Editing a nanobody against a DUF2680 protein

The target is a DUF2680 domain-containing protein from Bacillales, possibly just one domain of it: MKAPVKKFFLTSILMMSFTPIGYANNVIQQHANGEEGQLVYHVKYDYDAICKVLGITQDVYDQYWKEGLSIVDMAKREGIDQREIINYFVTFHYQEMQKWRKKGAMNEHHYFDLVYDLKDEITDFIERNPNKE

The starting binder is a nanobody of 119 residues: QVQLQESGGGLVQAGGSLRLSCAASGSISSIRSTGWYRQAPGKEREFVAAINRRGGTDYRDSVKGRFTISRDNAKNTVYLQMNSLKPEDTAVYYCAALAMYGGSVYDYWGQGTQVTVSS

The site has two parts. The binder's CDR3 loop pairs backbone to backbone with a target strand running from Q38 to V43. Its CDR1 and CDR2 loops face a target helix carrying H109, H110, L114, Y116 and the acidic D113, D117, D120 and E121.

All structures and binding outcomes here come from computation, and none from measurement. Numbering is sequential along each chain and follows no antibody scheme. Each step edits the best design so far, called the parent.

What does M100R+D107I do in CDR3?

It comes out far ahead in the prediction and becomes the parent. Binder M100 only grazes target E121, whereas R100 forms a salt bridge with it. Binder I107 gives up a hydrogen bond to target H110 but keeps the backbone pairing with Q38 and rests against Q38, V40 and H110. The nanobody repositions, and its W109 gains a hydrogen bond to target Q38. Adding a positive charge and removing a negative one plausibly suits this acidic site, though neither edit can be credited alone.

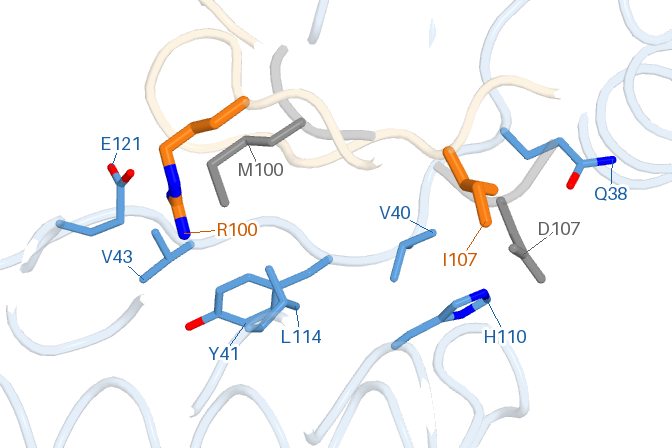
M100R+D107I near target Q38, V40, H110 and E121, with old side chains in gray, new ones in orange and target residues in blue. Each close-up shows one of several predicted models, with close polar atoms joined by dashes; the text follows the consensus of the predictions, so the two can differ.

How does R53N+S104H fare?

Predicted affinity is lower, so the parent stays. Binder H104 retains serine's hydrogen bond to target H42 and also reaches L10 and L39. In CDR2, however, the short, neutral N53 finds no lasting partner, where arginine bridged target D117 and E121. That loss may outweigh the added packing.

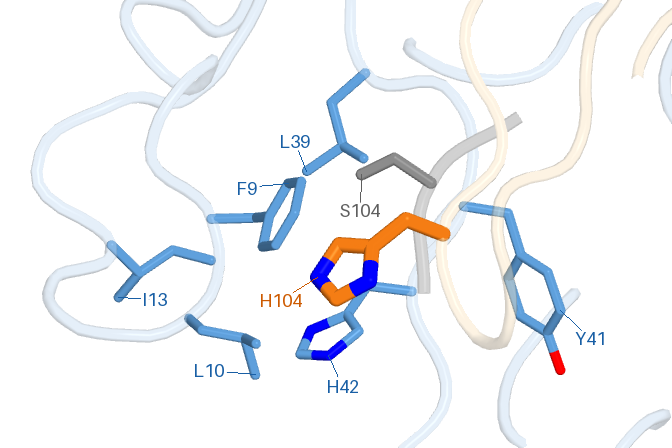
S104H beside target L10, L39 and H42.

What about N52F+Y106L?

The prediction is about level, and neither edit is kept. Binder N52 hardly reaches target Y116, while F52 lies against D113. Binder L106 covers target G37, Q38 and L39 as tyrosine did, and adds I13. An aromatic ring at 106 thus appears dispensable, at least alongside F52.

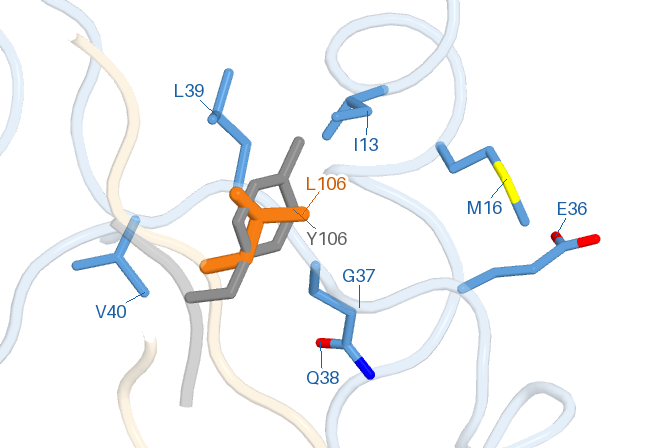
Y106L among target I13, G37, Q38 and L39.

Does R54Q change anything in CDR2?

Predicted affinity hardly moves, and the parent stands. The binder trades a salt bridge to target D120 for hydrogen bonds to D117 and D120, suggesting that a neutral donor serves about as well as a charge here.

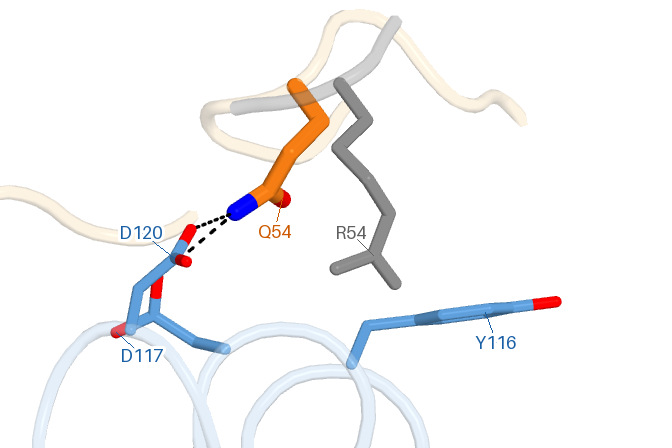
R54Q facing target Y116, D117 and D120.

What follows from Y106D+Y108V?

This step is expected to hurt greatly and is dropped. Binder D106 still meets target Q38 and L39 but loses G37. Binder V108 only brushes target G37, where tyrosine lay across E36 and G37, and the bond from binder W109 to target Q38 disappears. The smaller side chains probably cover this stretch poorly, and aspartate may be unwelcome near the target's E35 and E36.

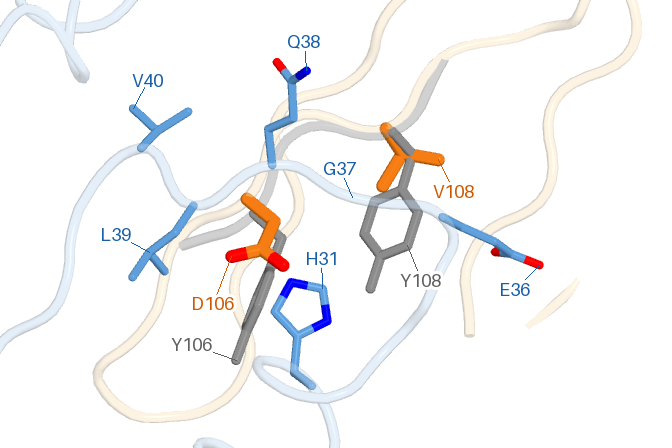
Y106D+Y108V near target E36 to L39, with the old binder superimposed on the new pose.

How do the larger rings of S33Y+Y106W compare?

They come out behind in the prediction and are set aside. Binder W106 touches the same target residues as tyrosine. In CDR1, Y33 remains against target D113 but lacks serine's hydrogen bond to it. The lost bond or the bulk of either ring could be responsible.

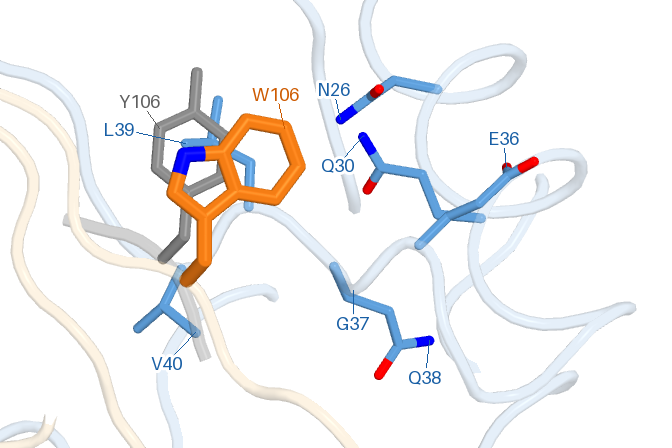
Y106W over target G37, Q38 and L39.

Where does R53L+L98F land?

Its predicted affinity is below the parent's, so it is not kept. Binder F98 adds target V40 to leucine's contacts with H110, D113 and L114. But binder L53 cannot replace arginine's salt bridges to target D117 and E121, and binder R32 loses its bridge to E121 as well. As with R53N, extra packing elsewhere seems not to repay the lost charge pairing.

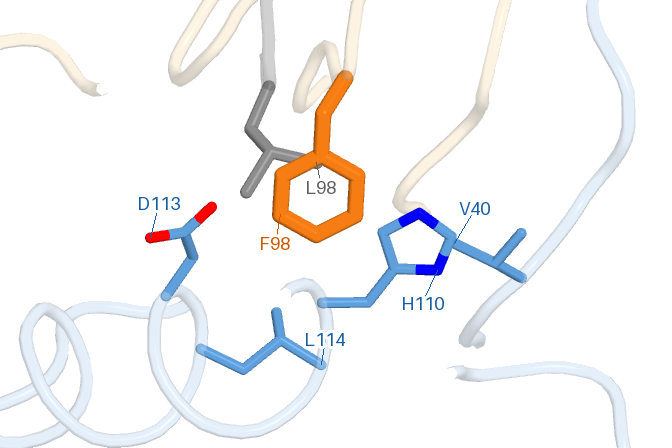
L98F among target V40, H110, D113 and L114.

What is the effect of V105L+Y106I?

The pair falls far behind in the prediction and is discarded. Locally little changes: binder L105 preserves the backbone bonds to target V40 and Y41 and adds packing against V40, while binder I106 keeps tyrosine's partners. Elsewhere, binder R53 loses its bridge to target D117, and binder R100 and I107 lose packing with target E121 and H110, respectively. The new shapes may disturb the wider fit.

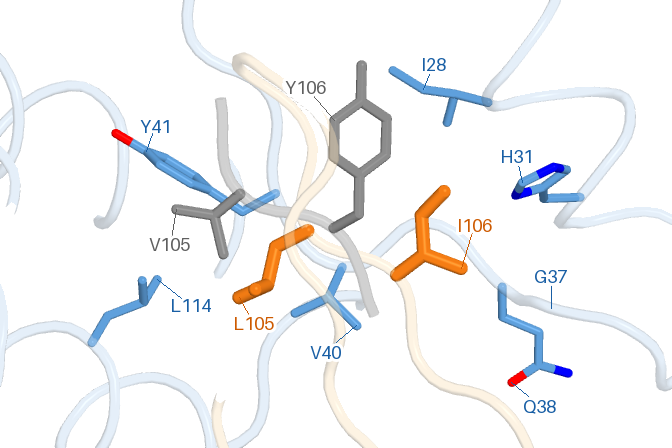
V105L+Y106I near target G37, Q38, V40, Y41 and L114.

And V105F+Y106N, at the same positions?

This is expected to hurt, leaving the parent in place. Binder F105 keeps valine's contacts and extends to target E121, and binder N106 still lies along target G37 to L39. The contacts offer no clear explanation for the decline.

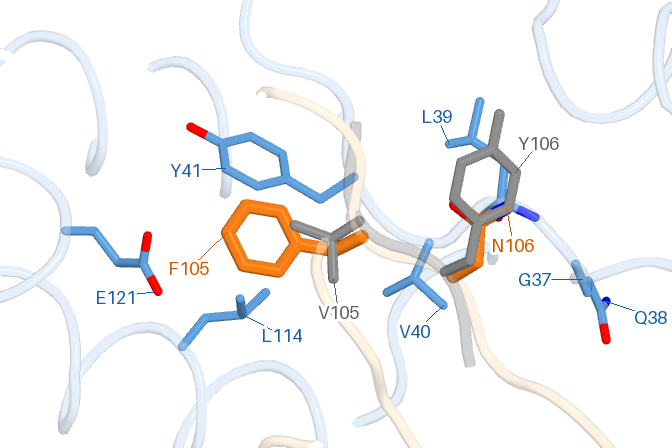
V105F+Y106N with target Q38, L39, Y41, L114 and E121.

What happens with R32S+Y108D?

Predicted affinity is much lower, and both edits are left behind. Binder S32 only skims target D117, where arginine bridged D117 and E121. Binder D108 makes glancing contact with target H31 and G37 in place of tyrosine's packing against E36 and G37. Together the edits also make the binder more negative, probably a poor match for this surface.

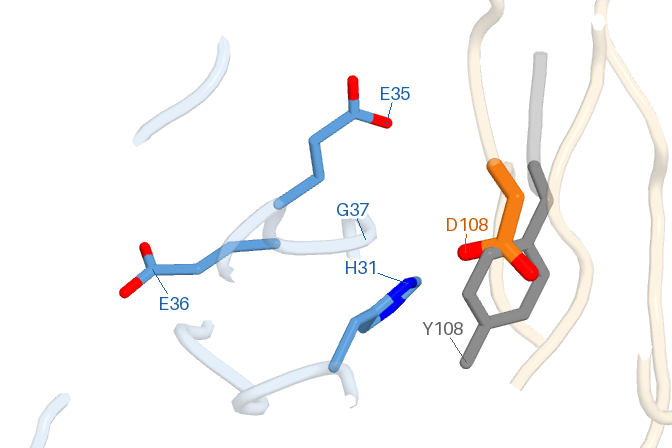
Y108D near target H31, E35, E36 and G37.

What does R32I do on its own?

It is expected to help, and this design becomes the parent. Binder I32 leans against target D117, giving up arginine's salt bridges to D117 and E121. As the nanobody resettles, its R100 picks up a bridge to target D117 and its Y108 reaches target E35. Another arginine can apparently take over the charge pairing. This also casts suspicion on Y108D in the previous step, although serine need not behave like isoleucine.

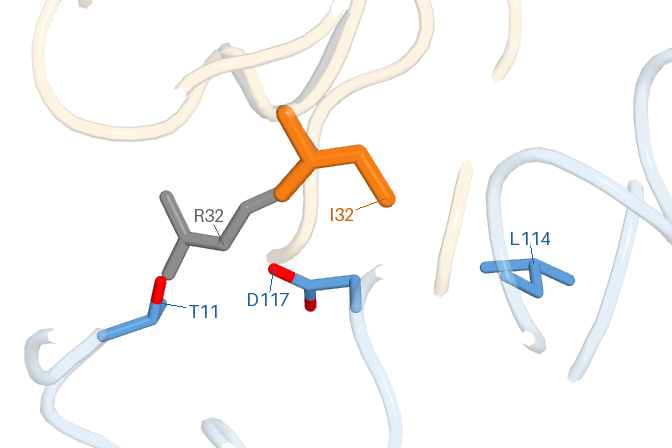
R32I near target L114 and D117, with the old binder superimposed on the new pose.

Does I107H make a difference?

The prediction is essentially unchanged, so isoleucine stays. Binder H107 gains a hydrogen bond to target H110 and loses packing with Q38 and V40, while the backbone bond to Q38 persists. The polar gain and the packing loss may cancel.

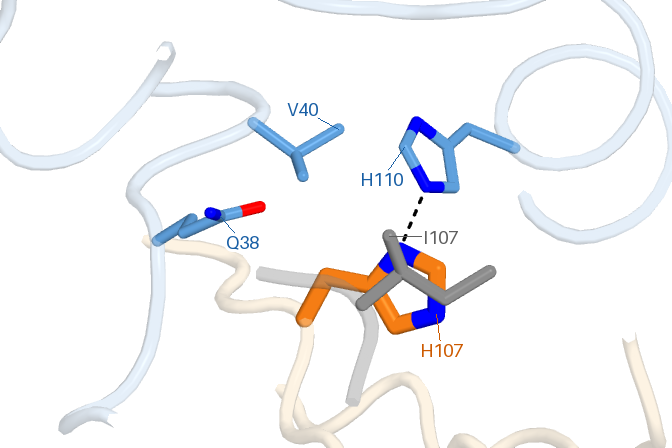
I107H beside target Q38, V40 and H110.

How does G103L+I107L turn out?

It comes out ahead in the prediction, and both edits pass into the parent. Binder G103 offered just a backbone bond to target V43. Leucine keeps that, nestles against target F8, V43 and Y45, and adds a backbone hydrogen bond involving H42. Binder L107 retains only its backbone pairing with target Q38. Covering the hydrophobic patch from position 103 is the likelier source of the gain, but no variant separates the edits.

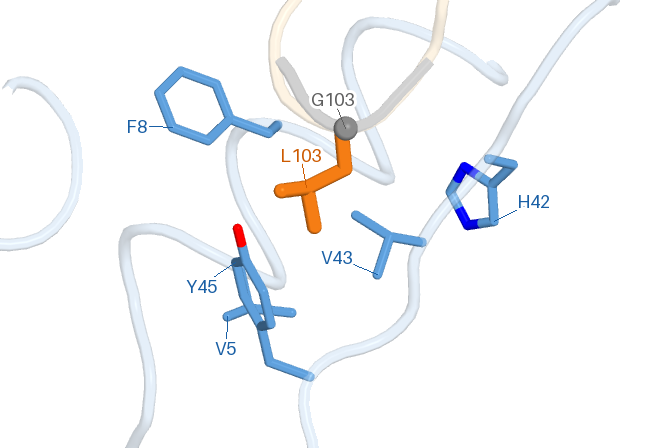
G103L with target F8, H42, V43 and Y45, the old binder overlaid on the new pose.

What comes of S33R+V105I?

Predicted affinity drops sharply, and the parent is retained. Binder R33 replaces serine's hydrogen bond to target D113 with a salt bridge and touches H109, while binder I105 keeps valine's contacts. The nanobody moves, however, and its I32 and R100 let go of target D117, though its R54 gains a bridge there. Either larger side chain may crowd the interface, so a new salt bridge is no guarantee of progress.

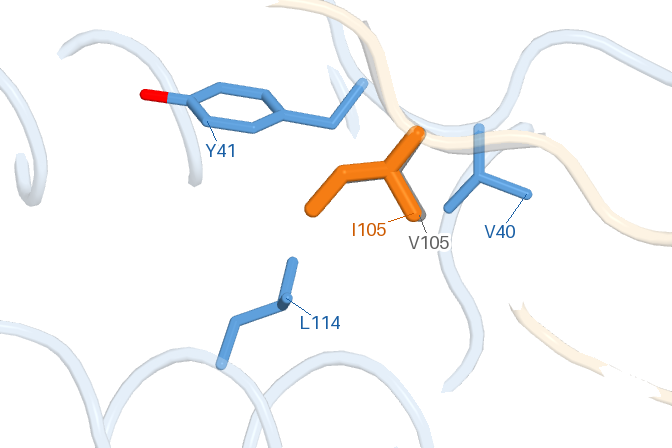
V105I against target V40, Y41 and L114, the old binder overlaid on the new pose.

What if I32R restores the original CDR1 residue?

It roughly ties in the prediction, and I32 stays. Binder R32 bridges target E121 instead of resting against D117, and binder R100 loses its bridge to D117. Isoleucine's earlier advantage therefore seems to depend on the rest of the design.

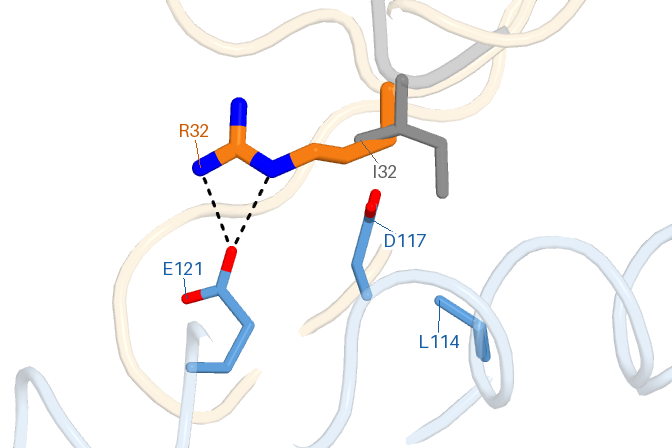
I32R near target L114, D117 and E121.

What does G102F do in CDR3?

Predicted affinity is about the same, and the edit is not adopted. Binder G102 is only marginally in touch with target F8 and E121, and phenylalanine merely grazes E121, apparently finding no surface to settle on.

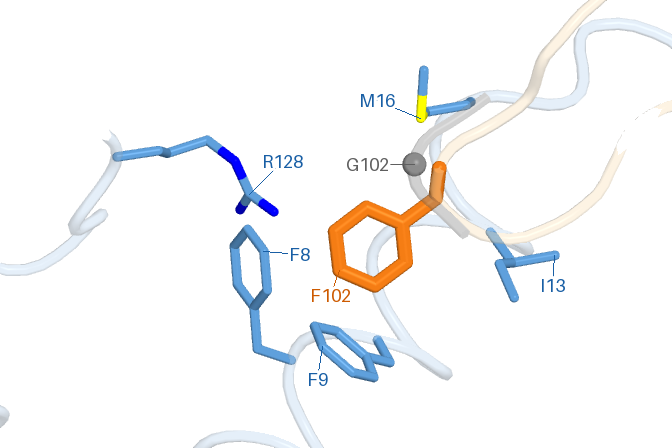
G102F with target F8, F9, I13 and M16.

The best design overall carries R32I+M100R+G103L+D107L. It comes out far ahead of the start in the prediction, with a confidently modelled interface, and reads: QVQLQESGGGLVQAGGSLRLSCAASGSISSIISTGWYRQAPGKEREFVAAINRRGGTDYRDSVKGRFTISRDNAKNTVYLQMNSLKPEDTAVYYCAALARYGLSVYLYWGQGTQVTVSS

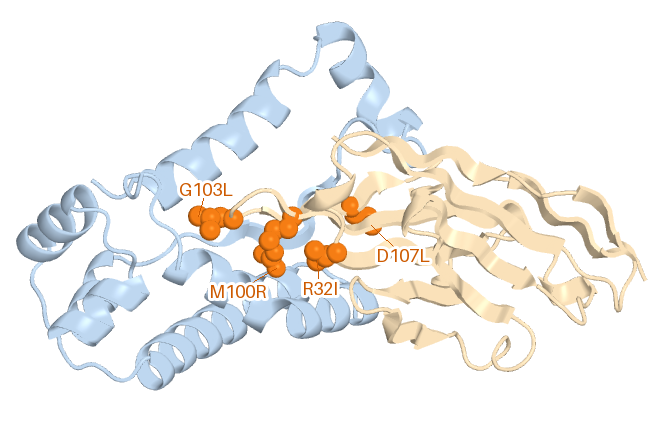
The final complex, with the target in pale blue, the binder in pale orange and side chains that differ from the start as orange spheres.

What does this target want from a binder?

Along the target strand, the predictions favor backbone pairing from binder positions 103, 105 and 107. Leucine at 103 covers target F8, V43 and Y45, and valine at 105 meets target Y41 and L114. Binder position 107 accepts isoleucine, leucine or histidine. Tyrosine, or perhaps leucine, suits 106, and tyrosine at 108 covers the target loop from E35 to G37.

Along the acidic helix, they favor binder arginines at 53 and 100 for target D117 and E121, with a small hydrogen-bonding serine at 33 and leucine at 98 against target D113. Binder position 54 can be arginine or glutamine, and in the final setting 32 can be isoleucine or arginine.

The predictions argue against removing the binder's R53, enlarging its S33 or V105, or putting small or acidic residues at 106 and 108. Each of these cautions comes from paired edits, so the blame on any single position remains an inference.